Scientist: We start from a 66-residue minibinder with two helices, and its target is the hydrogenase maturation factor HoxQ from Enterobacterales.

The target sequence is MSETFFHLLGPGTQPDDDSFSMNPLPITCGVNGDPSMAALEHCAHSPRIMALLTRLLSQLAQGIPPLGEVIGWDLSALDDEDMTFLNALLGEGEVSVRIQHPDGSESEIQEAIFCGLWRVRRLLGGCVLEDRLEAGCAPLPLWQAASADTLPNDSLLPPPIDGLMNGLPLAHELLTHVRDPAAQPHSINLTQLPLSEADRLFLTRLCGAGRIQIRTFGYGESRIDATGLRHVWHVRCLDTLKGTLLDSYEVCTLPELVLAAPEDLADSAQRLGDVCRWLEEVAHV

The starting binder is SSETLRYVQRAIRSPKRKAKYLIFILKIKKAKGDIDSEEYEEQAENILEILKNIIEALKEYAKEKS

Backbone model:
Amino acid sequence: MSETFFHLLGPGTQPDDDSFSMNPLPITCGVNGDPSMAALEHCAHSPRIMALLTRLLSQLAQGIPPLGEVIGWDLSALDDEDMTFLNALLGEGEVSVRIQHPDGSESEIQEAIFCGLWRVRRLLGGCVLEDRLEAGCAPLPLWQAASADTLPNDSLLPPPIDGLMNGLPLAHELLTHVRDPAAQPHSINLTQLPLSEADRLFLTRLCGAGRIQIRTFGYGESRIDATGLRHVWHVRCLDTLKGTLLDSYEVCTLPELVLAAPEDLADSAQRLGDVCRWLEEVAHV
Amino acid sequence: SSETLRYVQRAIRSPKRKAKYLIFILKIKKAKGDIDSEEYEEQAENILEILKNIIEALKEYAKEKS
């Protein structure tokens, strides 16, 4: 039973109304009390896991991958016991991604508790086609999907409708930044503007829906959804009290909220190295 | 502003991940027998209190800039 699958035991609302409680941390909530030493000892002696971690750390020590690239490892050779330990080690971090691919498959991507490490799975009809661990500022399928040409064949505005107030100028502003990469990044903040129902419908028709859904579960939920326009993201940041803090269209290759900073990835490598030394100590005792 | 909110959301991510890592290490130490359950609970509570204080400070920063 994954903690992120259920999020929190107890309330059916936002978990972090006062910023923080014992319940919101996935490790605290998702671990069945205390992981038993027997389970950890079985995994701590796995040559496959130790080889994986050693290789990961060695490659990261050679340099952090540049934007758009990753270091990746195929996990298909791990048995169920090795995979169980690796899942417990990686946990579930703040960012998750869903991508619907044209061939009908879906990518399910989860950031680990180590920033910039990503569990990447590709599924078709419930069957796992790929299972990978990736290190980088963002997972490779996300870079590829975000870079795909998804501009509509016509980029003409939808017909104006009755009740527009700010929708038409905002649509023109949005398209200006879509068409000029030098004018990116750009943010159109819908929260602070007087928008009619017609304005919202008009912008929704212009932007459409894309194939990428990103969720972050830090201080509240943020929803970052690709639109039908290349490099246009619908971003909604929610308060812990379920109020909307931000509703915006963001024009950028990938929103900065998704990206792991290079400093955080370097820190993840150090922390994972500490875990590896700990596991080796247990193995020699 | 939207830039302030984005900054706060990024700034919170790192302390949350640090706390998750430290608590994971405490669970391993308890399982190994290096600390008992009381020591585990006390140290975990301290880590979570520090995180709570960081998040509260960032929340107040965001309110002042919004």

How does it sit?

Colleague: It has no placement on HoxQ that can be trusted. All structures and outcomes here are computed, with no affinity measured.

Scientist: The first step is Glu60Gln, in the binder's second helix. Does it leave predicted binding intact?

Colleague: Yes, essentially untouched. The change removes a negative charge, but Gln60 finds no consistent partner on HoxQ. The starting design remains the current lead.

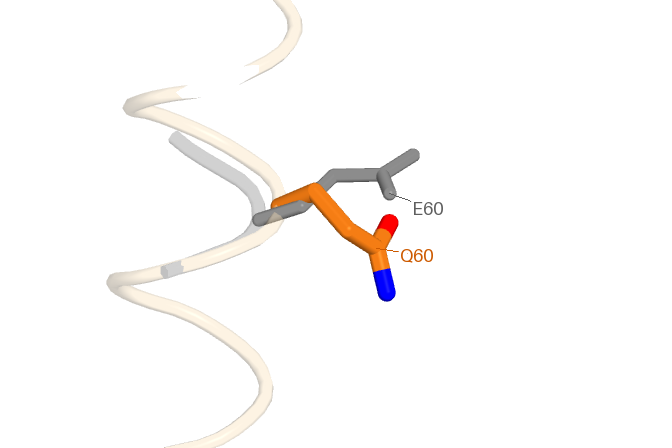
Glu60Gln, with no target residue near enough to draw; close-ups show old side chains gray, new ones orange and target residues blue. Here and below, any dashes link polar atoms that lie close in one sampled model; some don't hold up in repeat predictions, and the text doesn't count them.

Scientist: Is Arg10Gly + Lys20Ala, in the first helix, an upgrade or a downgrade?

Colleague: A predicted downgrade, so it is dropped. Two positive side chains go, and glycine tends to loosen helices, but with placement uncertain before and after, contacts cannot explain the result.

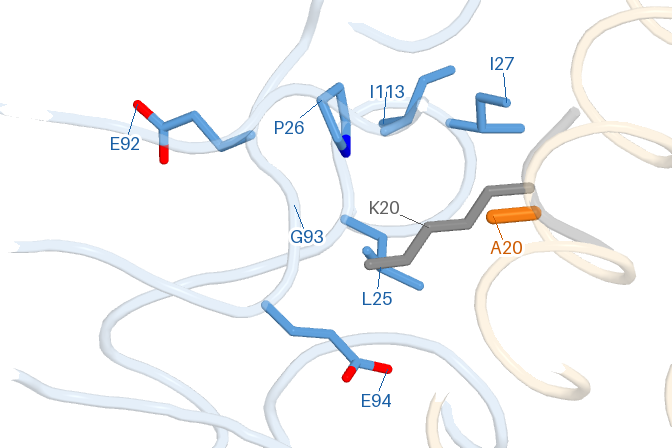
Lys20Ala near target Glu92, Glu94 and Ile113.

Scientist: How does Leu5His + Glu56Phe, one change per helix, affect affinity?

Colleague: The prediction leaves it about unchanged. His5 hydrogen-bonds to the backbone of target Tyr219 and rests against that residue and Cys237, while Phe56 has no regular partner. Neither is carried forward.

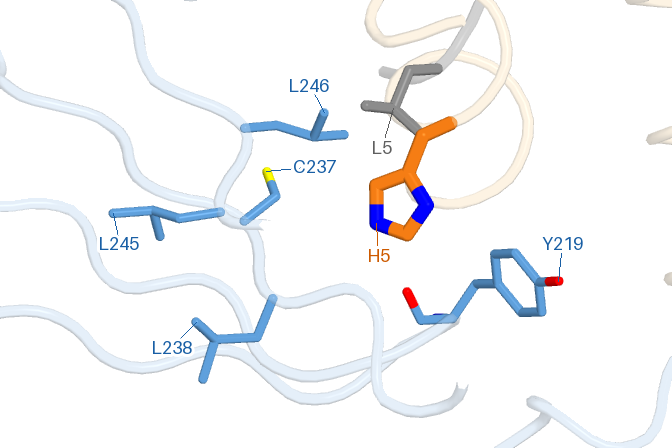
Leu5His beside target Tyr219, Cys237 and Leu246.

Scientist: With Lys18Phe + Ala31Lys, in the first helix, does the modelled binder become less sticky?

Colleague: Yes, less sticky in the model, so both are discarded. The binder still has no reliable position, leaving no contacts to explain the loss.

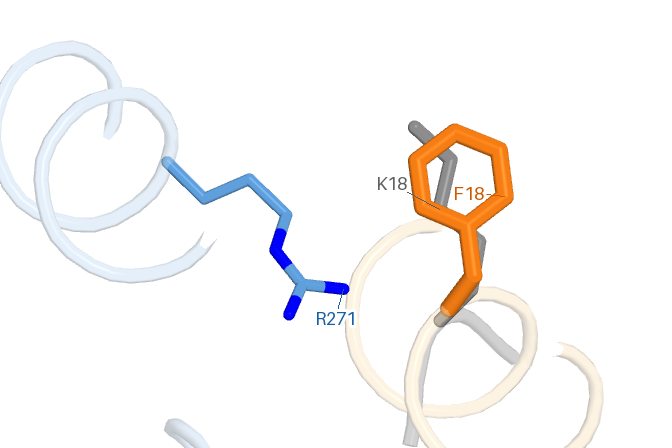
Lys18Phe near target Arg271.

Scientist: Does Lys18Val + Tyr21Lys, on the same helix, favour binding or disfavour it?

Colleague: It is predicted to disfavour it. Valine suits helices poorly and an aromatic ring is lost, but the placement stays unresolved and neither change can be singled out. We keep the starting design.

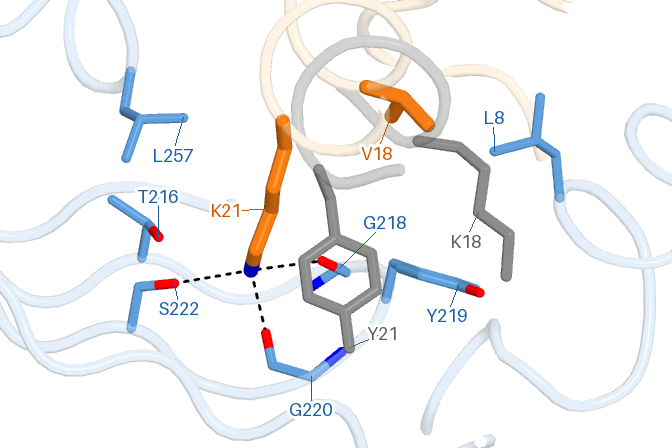
Lys18Val + Tyr21Lys, with the old binder laid onto the new pose, near target Thr216, Tyr219 and Leu257.

Scientist: Does Arg13Met, also in the first helix, lose or gain affinity against the current lead?

Colleague: It gains a great deal of predicted affinity and becomes the current lead. The binder now has a defined position, with Met13 lying against target Glu94, Thr216 and Leu257. A flexible, uncharged side chain probably fits this partly nonpolar spot better than arginine, whose charge is costly to bury.

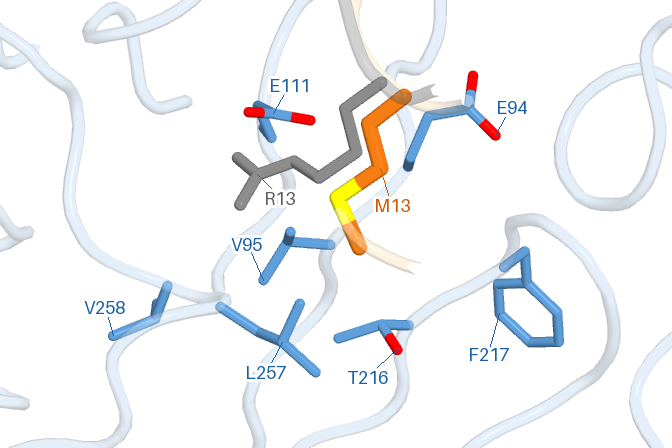
Arg13Met among target Glu94, Thr216 and Leu257.

Scientist: Does Lys30Met, further along that helix, leave binding intact?

Colleague: No, it severely impairs predicted binding and is rejected. Neither side chain touches HoxQ consistently, so local contacts offer no explanation. The binder shifts, its Ser2 trading target Leu246 for Asn189 and Gln192, and its Arg10 letting go of target Glu256.

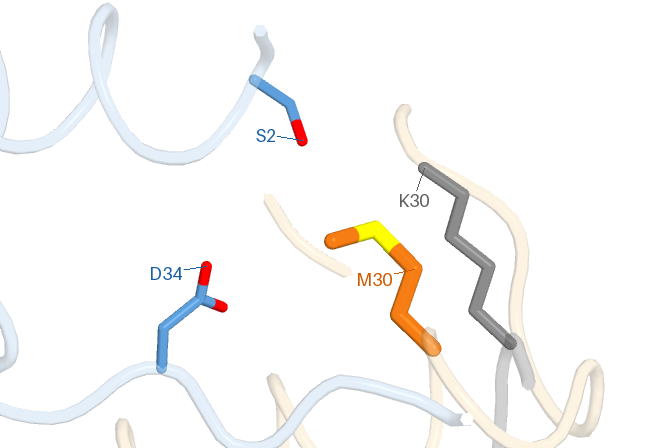
Lys30Met near target Ser2 and Asp34.

Scientist: Is Arg6Tyr + Lys32Arg, at opposite ends of the first helix, an upgrade or a downgrade?

Colleague: A large predicted downgrade, so the current lead stands. Arg6 forms a salt bridge with target Glu250, whereas Tyr6 offers it a hydrogen bond and leans on Leu246. Arg32 keeps the lysine's salt bridge to target Glu281 and touches Trp278. The binder moves, and its Arg10 loses hydrogen bonds to the target backbone at Glu256 and Leu259. This step cannot divide the blame.

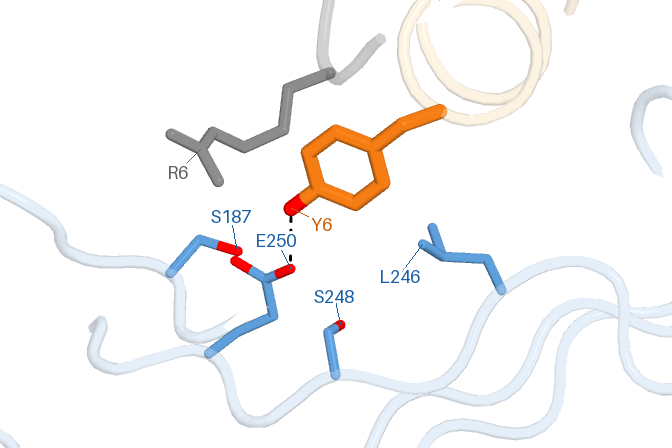
Arg6Tyr near target Leu246 and Glu250, with the old binder laid onto the new pose.

Scientist: How does Arg6Tyr alone change affinity?

Colleague: It is predicted to lower it sharply, so Arg6 stays. Tyr6 meets only target Leu246, and the shifted binder again loses those Arg10 hydrogen bonds. Both tyrosine variants suggest that the charge pairing with target Glu250 helps hold this end in place.

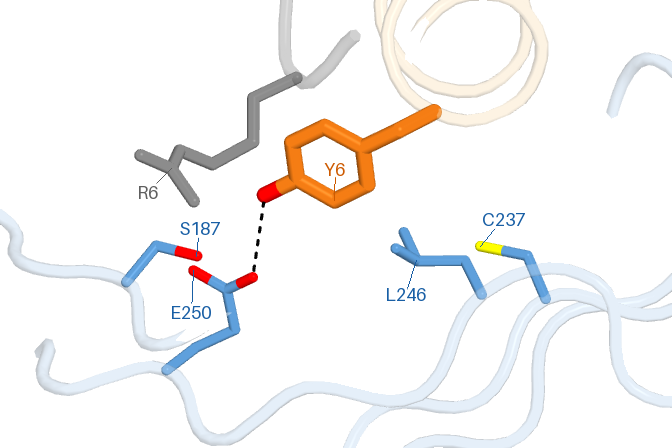
Arg6Tyr alone near target Leu246 and Glu250, with the old binder laid onto the new pose.

Scientist: With Lys18Leu, midway along the first helix, does the binder become less sticky?

Colleague: Yes, much less sticky by prediction, and it is set aside. Lys18 lies against target Arg271, which leucine only grazes. The binder shifts, and its Ser2, Leu5 and Arg10 lose contacts with target Leu246, Leu245 and Glu256, respectively. A long side chain with a polar tip may suit this spot better.

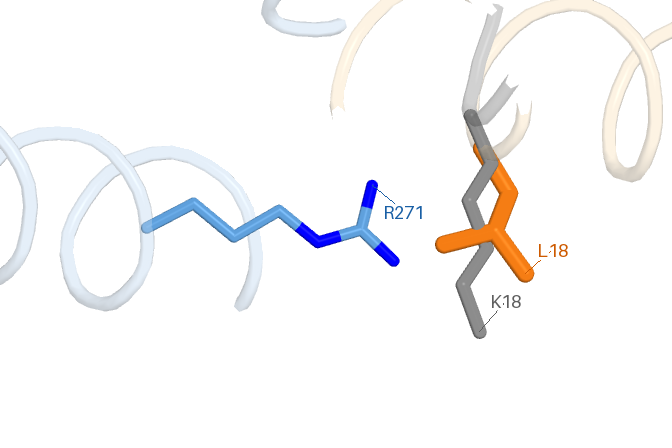
Lys18Leu beside target Arg271.

Scientist: Does Lys20Tyr, two residues on, favour binding or disfavour it?

Colleague: The prediction strongly disfavours it, so we retain Lys20. The lysine forms a salt bridge with target Glu94, hydrogen-bonds to the backbone of Leu9 and Glu92, and touches Leu9, Thr13 and Ile113. With tyrosine, the binder has no dependable placement, plausibly because a neutral ring cannot replace that charged tip.

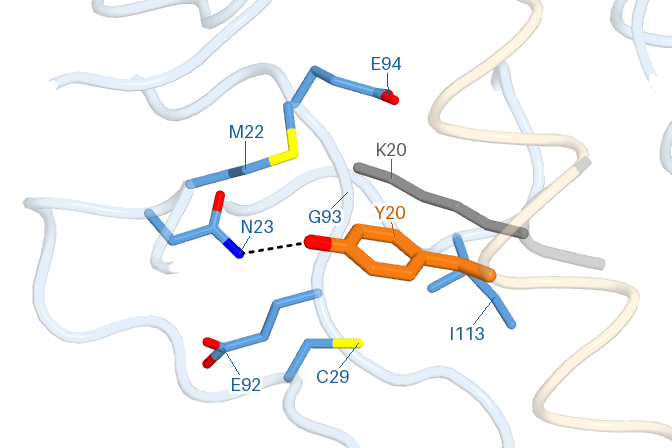
Lys20Tyr near target Glu92, Glu94 and Ile113.

Scientist: Does Ile28Leu + Ile50Ala, one change in each helix, lose or gain affinity?

Colleague: It gains predicted affinity, and both changes enter the current lead. Ile28 touches target Leu40, while Leu28 also reaches Pro35 and Trp278. Position 50 has no lasting target contact either way. Leucine's different branching may fill this hydrophobic patch better, though neither change is tried alone.

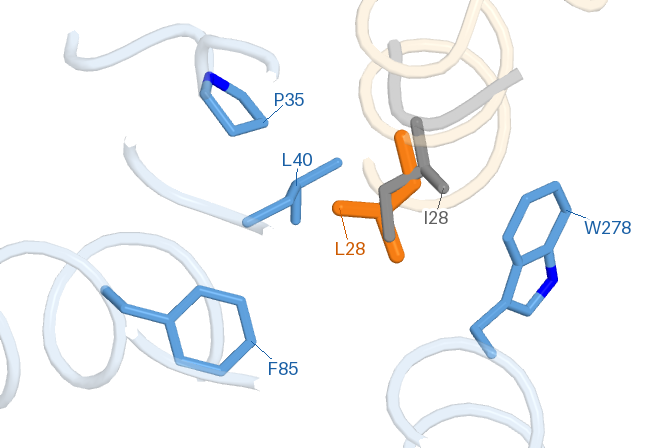
Ile28Leu among target Pro35, Leu40, Phe85 and Trp278.

Scientist: Does Lys18Tyr leave binding intact?

Colleague: No, predicted binding suffers badly, and Lys18 stays. Tyrosine still meets target Arg271, yet the binder moves, separating its Arg10, Phe24 and Leu48 from target Glu256, Phe85 and Phe5, respectively. Touching Arg271 is apparently not enough. Every variant replacing Lys18 has fared worse, perhaps for want of its charge or flexibility.

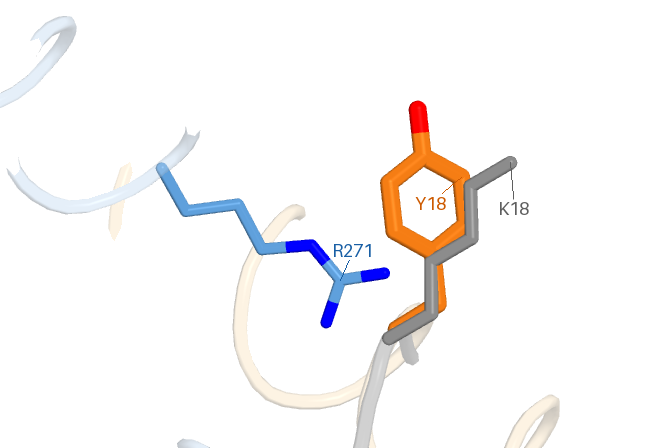
Lys18Tyr beside target Arg271.

Scientist: Is Glu56Asp, in the second helix, an upgrade or a downgrade?

Colleague: Neither; it is a predicted sideways move and is not adopted. Both acids lack a regular target partner. Elsewhere, binder Leu48 exchanges target Phe5 and Leu9 for Ile27, and binder Ile12 picks up target Tyr219.

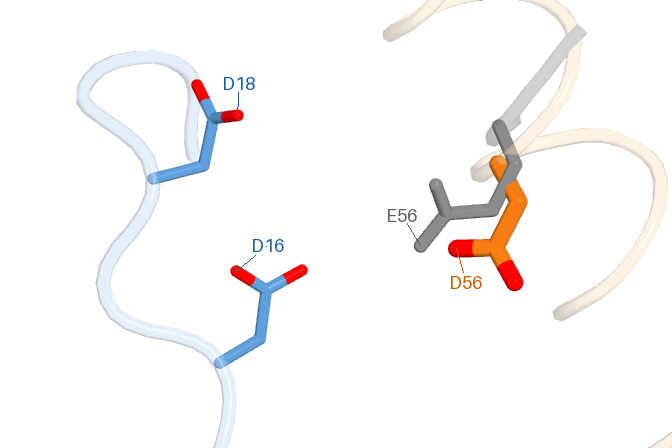
Glu56Asp near target Asp16 and Asp18.

Scientist: How does Lys32Arg alone change affinity?

Colleague: It lowers predicted affinity steeply, so the current lead holds. Lys32 rests on target Trp278 and pairs with Glu281, but with arginine the binder's position becomes uncertain. Arginine keeps the charge and makes both contacts in the earlier double change, so the contacts do not explain this. Its broader tip may be harder to accommodate.

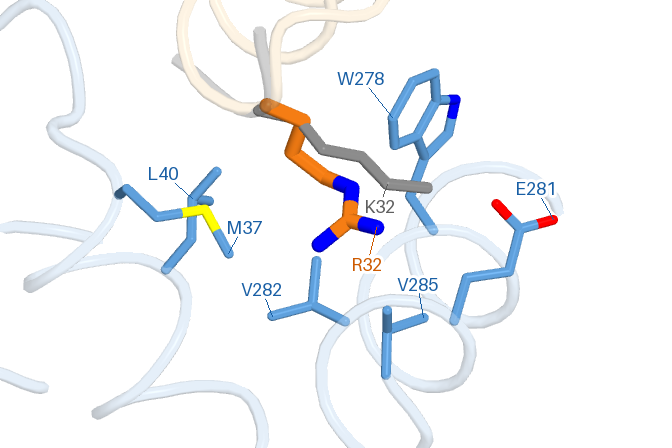
Lys32Arg near target Trp278 and Glu281, with the variant laid onto the earlier design's pose.

Scientist: With Lys20Ile, does the binder become less sticky?

Colleague: Yes, far less sticky in the model, so it is dropped. Lys20 bonds to the backbone of target Glu92, pairs with Glu94 and touches Ile113. Isoleucine leaves the binder without a credible placement. Like alanine and tyrosine, it lacks the positive tip this site seems to need.

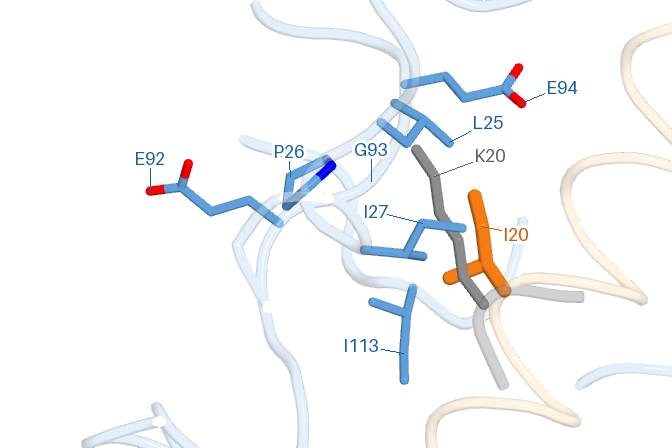
Lys20Ile near target Glu92, Glu94 and Ile113.

Scientist: Which design comes out best overall?

Colleague: The one carrying Arg13Met + Ile28Leu + Ile50Ala. Its predicted binding is far better than the start's, and its interface is modelled with confidence.

Its sequence is SSETLRYVQRAIMSPKRKAKYLIFILKLKKAKGDIDSEEYEEQAENILEALKNIIEALKEYAKEKS

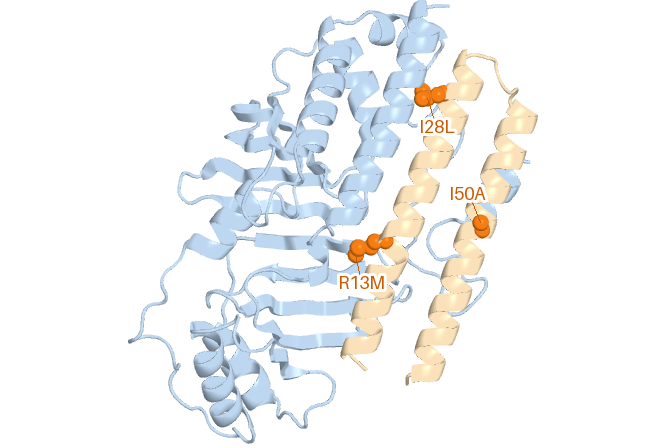
The final complex, with the target pale blue, the binder pale orange and side chains that differ from the start as orange spheres.

Scientist: So what does HoxQ want from a binder?

Colleague: The predictions favour one long helix mixing nonpolar contacts with well-placed positive charges. Binder Met13, against target Glu94, Thr216 and Leu257, brings the largest gain. Leu28 suits the patch of target Pro35, Leu40 and Trp278, though its gain is shared with Ala50. Binder Tyr21 lies on target Phe114 and Arg271, and binder Phe24 on target Phe85, Ala88 and Leu89.

They also favour keeping binder Arg6, Lys20 and Lys32, paired with target Glu250, Glu94 and Glu281, respectively. Binder Gln9 and Arg10 hydrogen-bond to the backbone of target loops, while Lys16, Arg17 and Lys27 add salt bridges to target Glu94, Glu111 and Asp34, though none of these five is probed alone. The second helix contributes less, through Leu48 and Lys59, and the changes tried at 56 and 60 make little difference.

On the binder, the predictions argue against arginine at 13, tyrosine at 6, and hydrophobic or aromatic replacements for Lys18 and Lys20. Even the charge-preserving Lys32Arg is disfavoured, as is Lys30Met, at a position with no consistent target contact.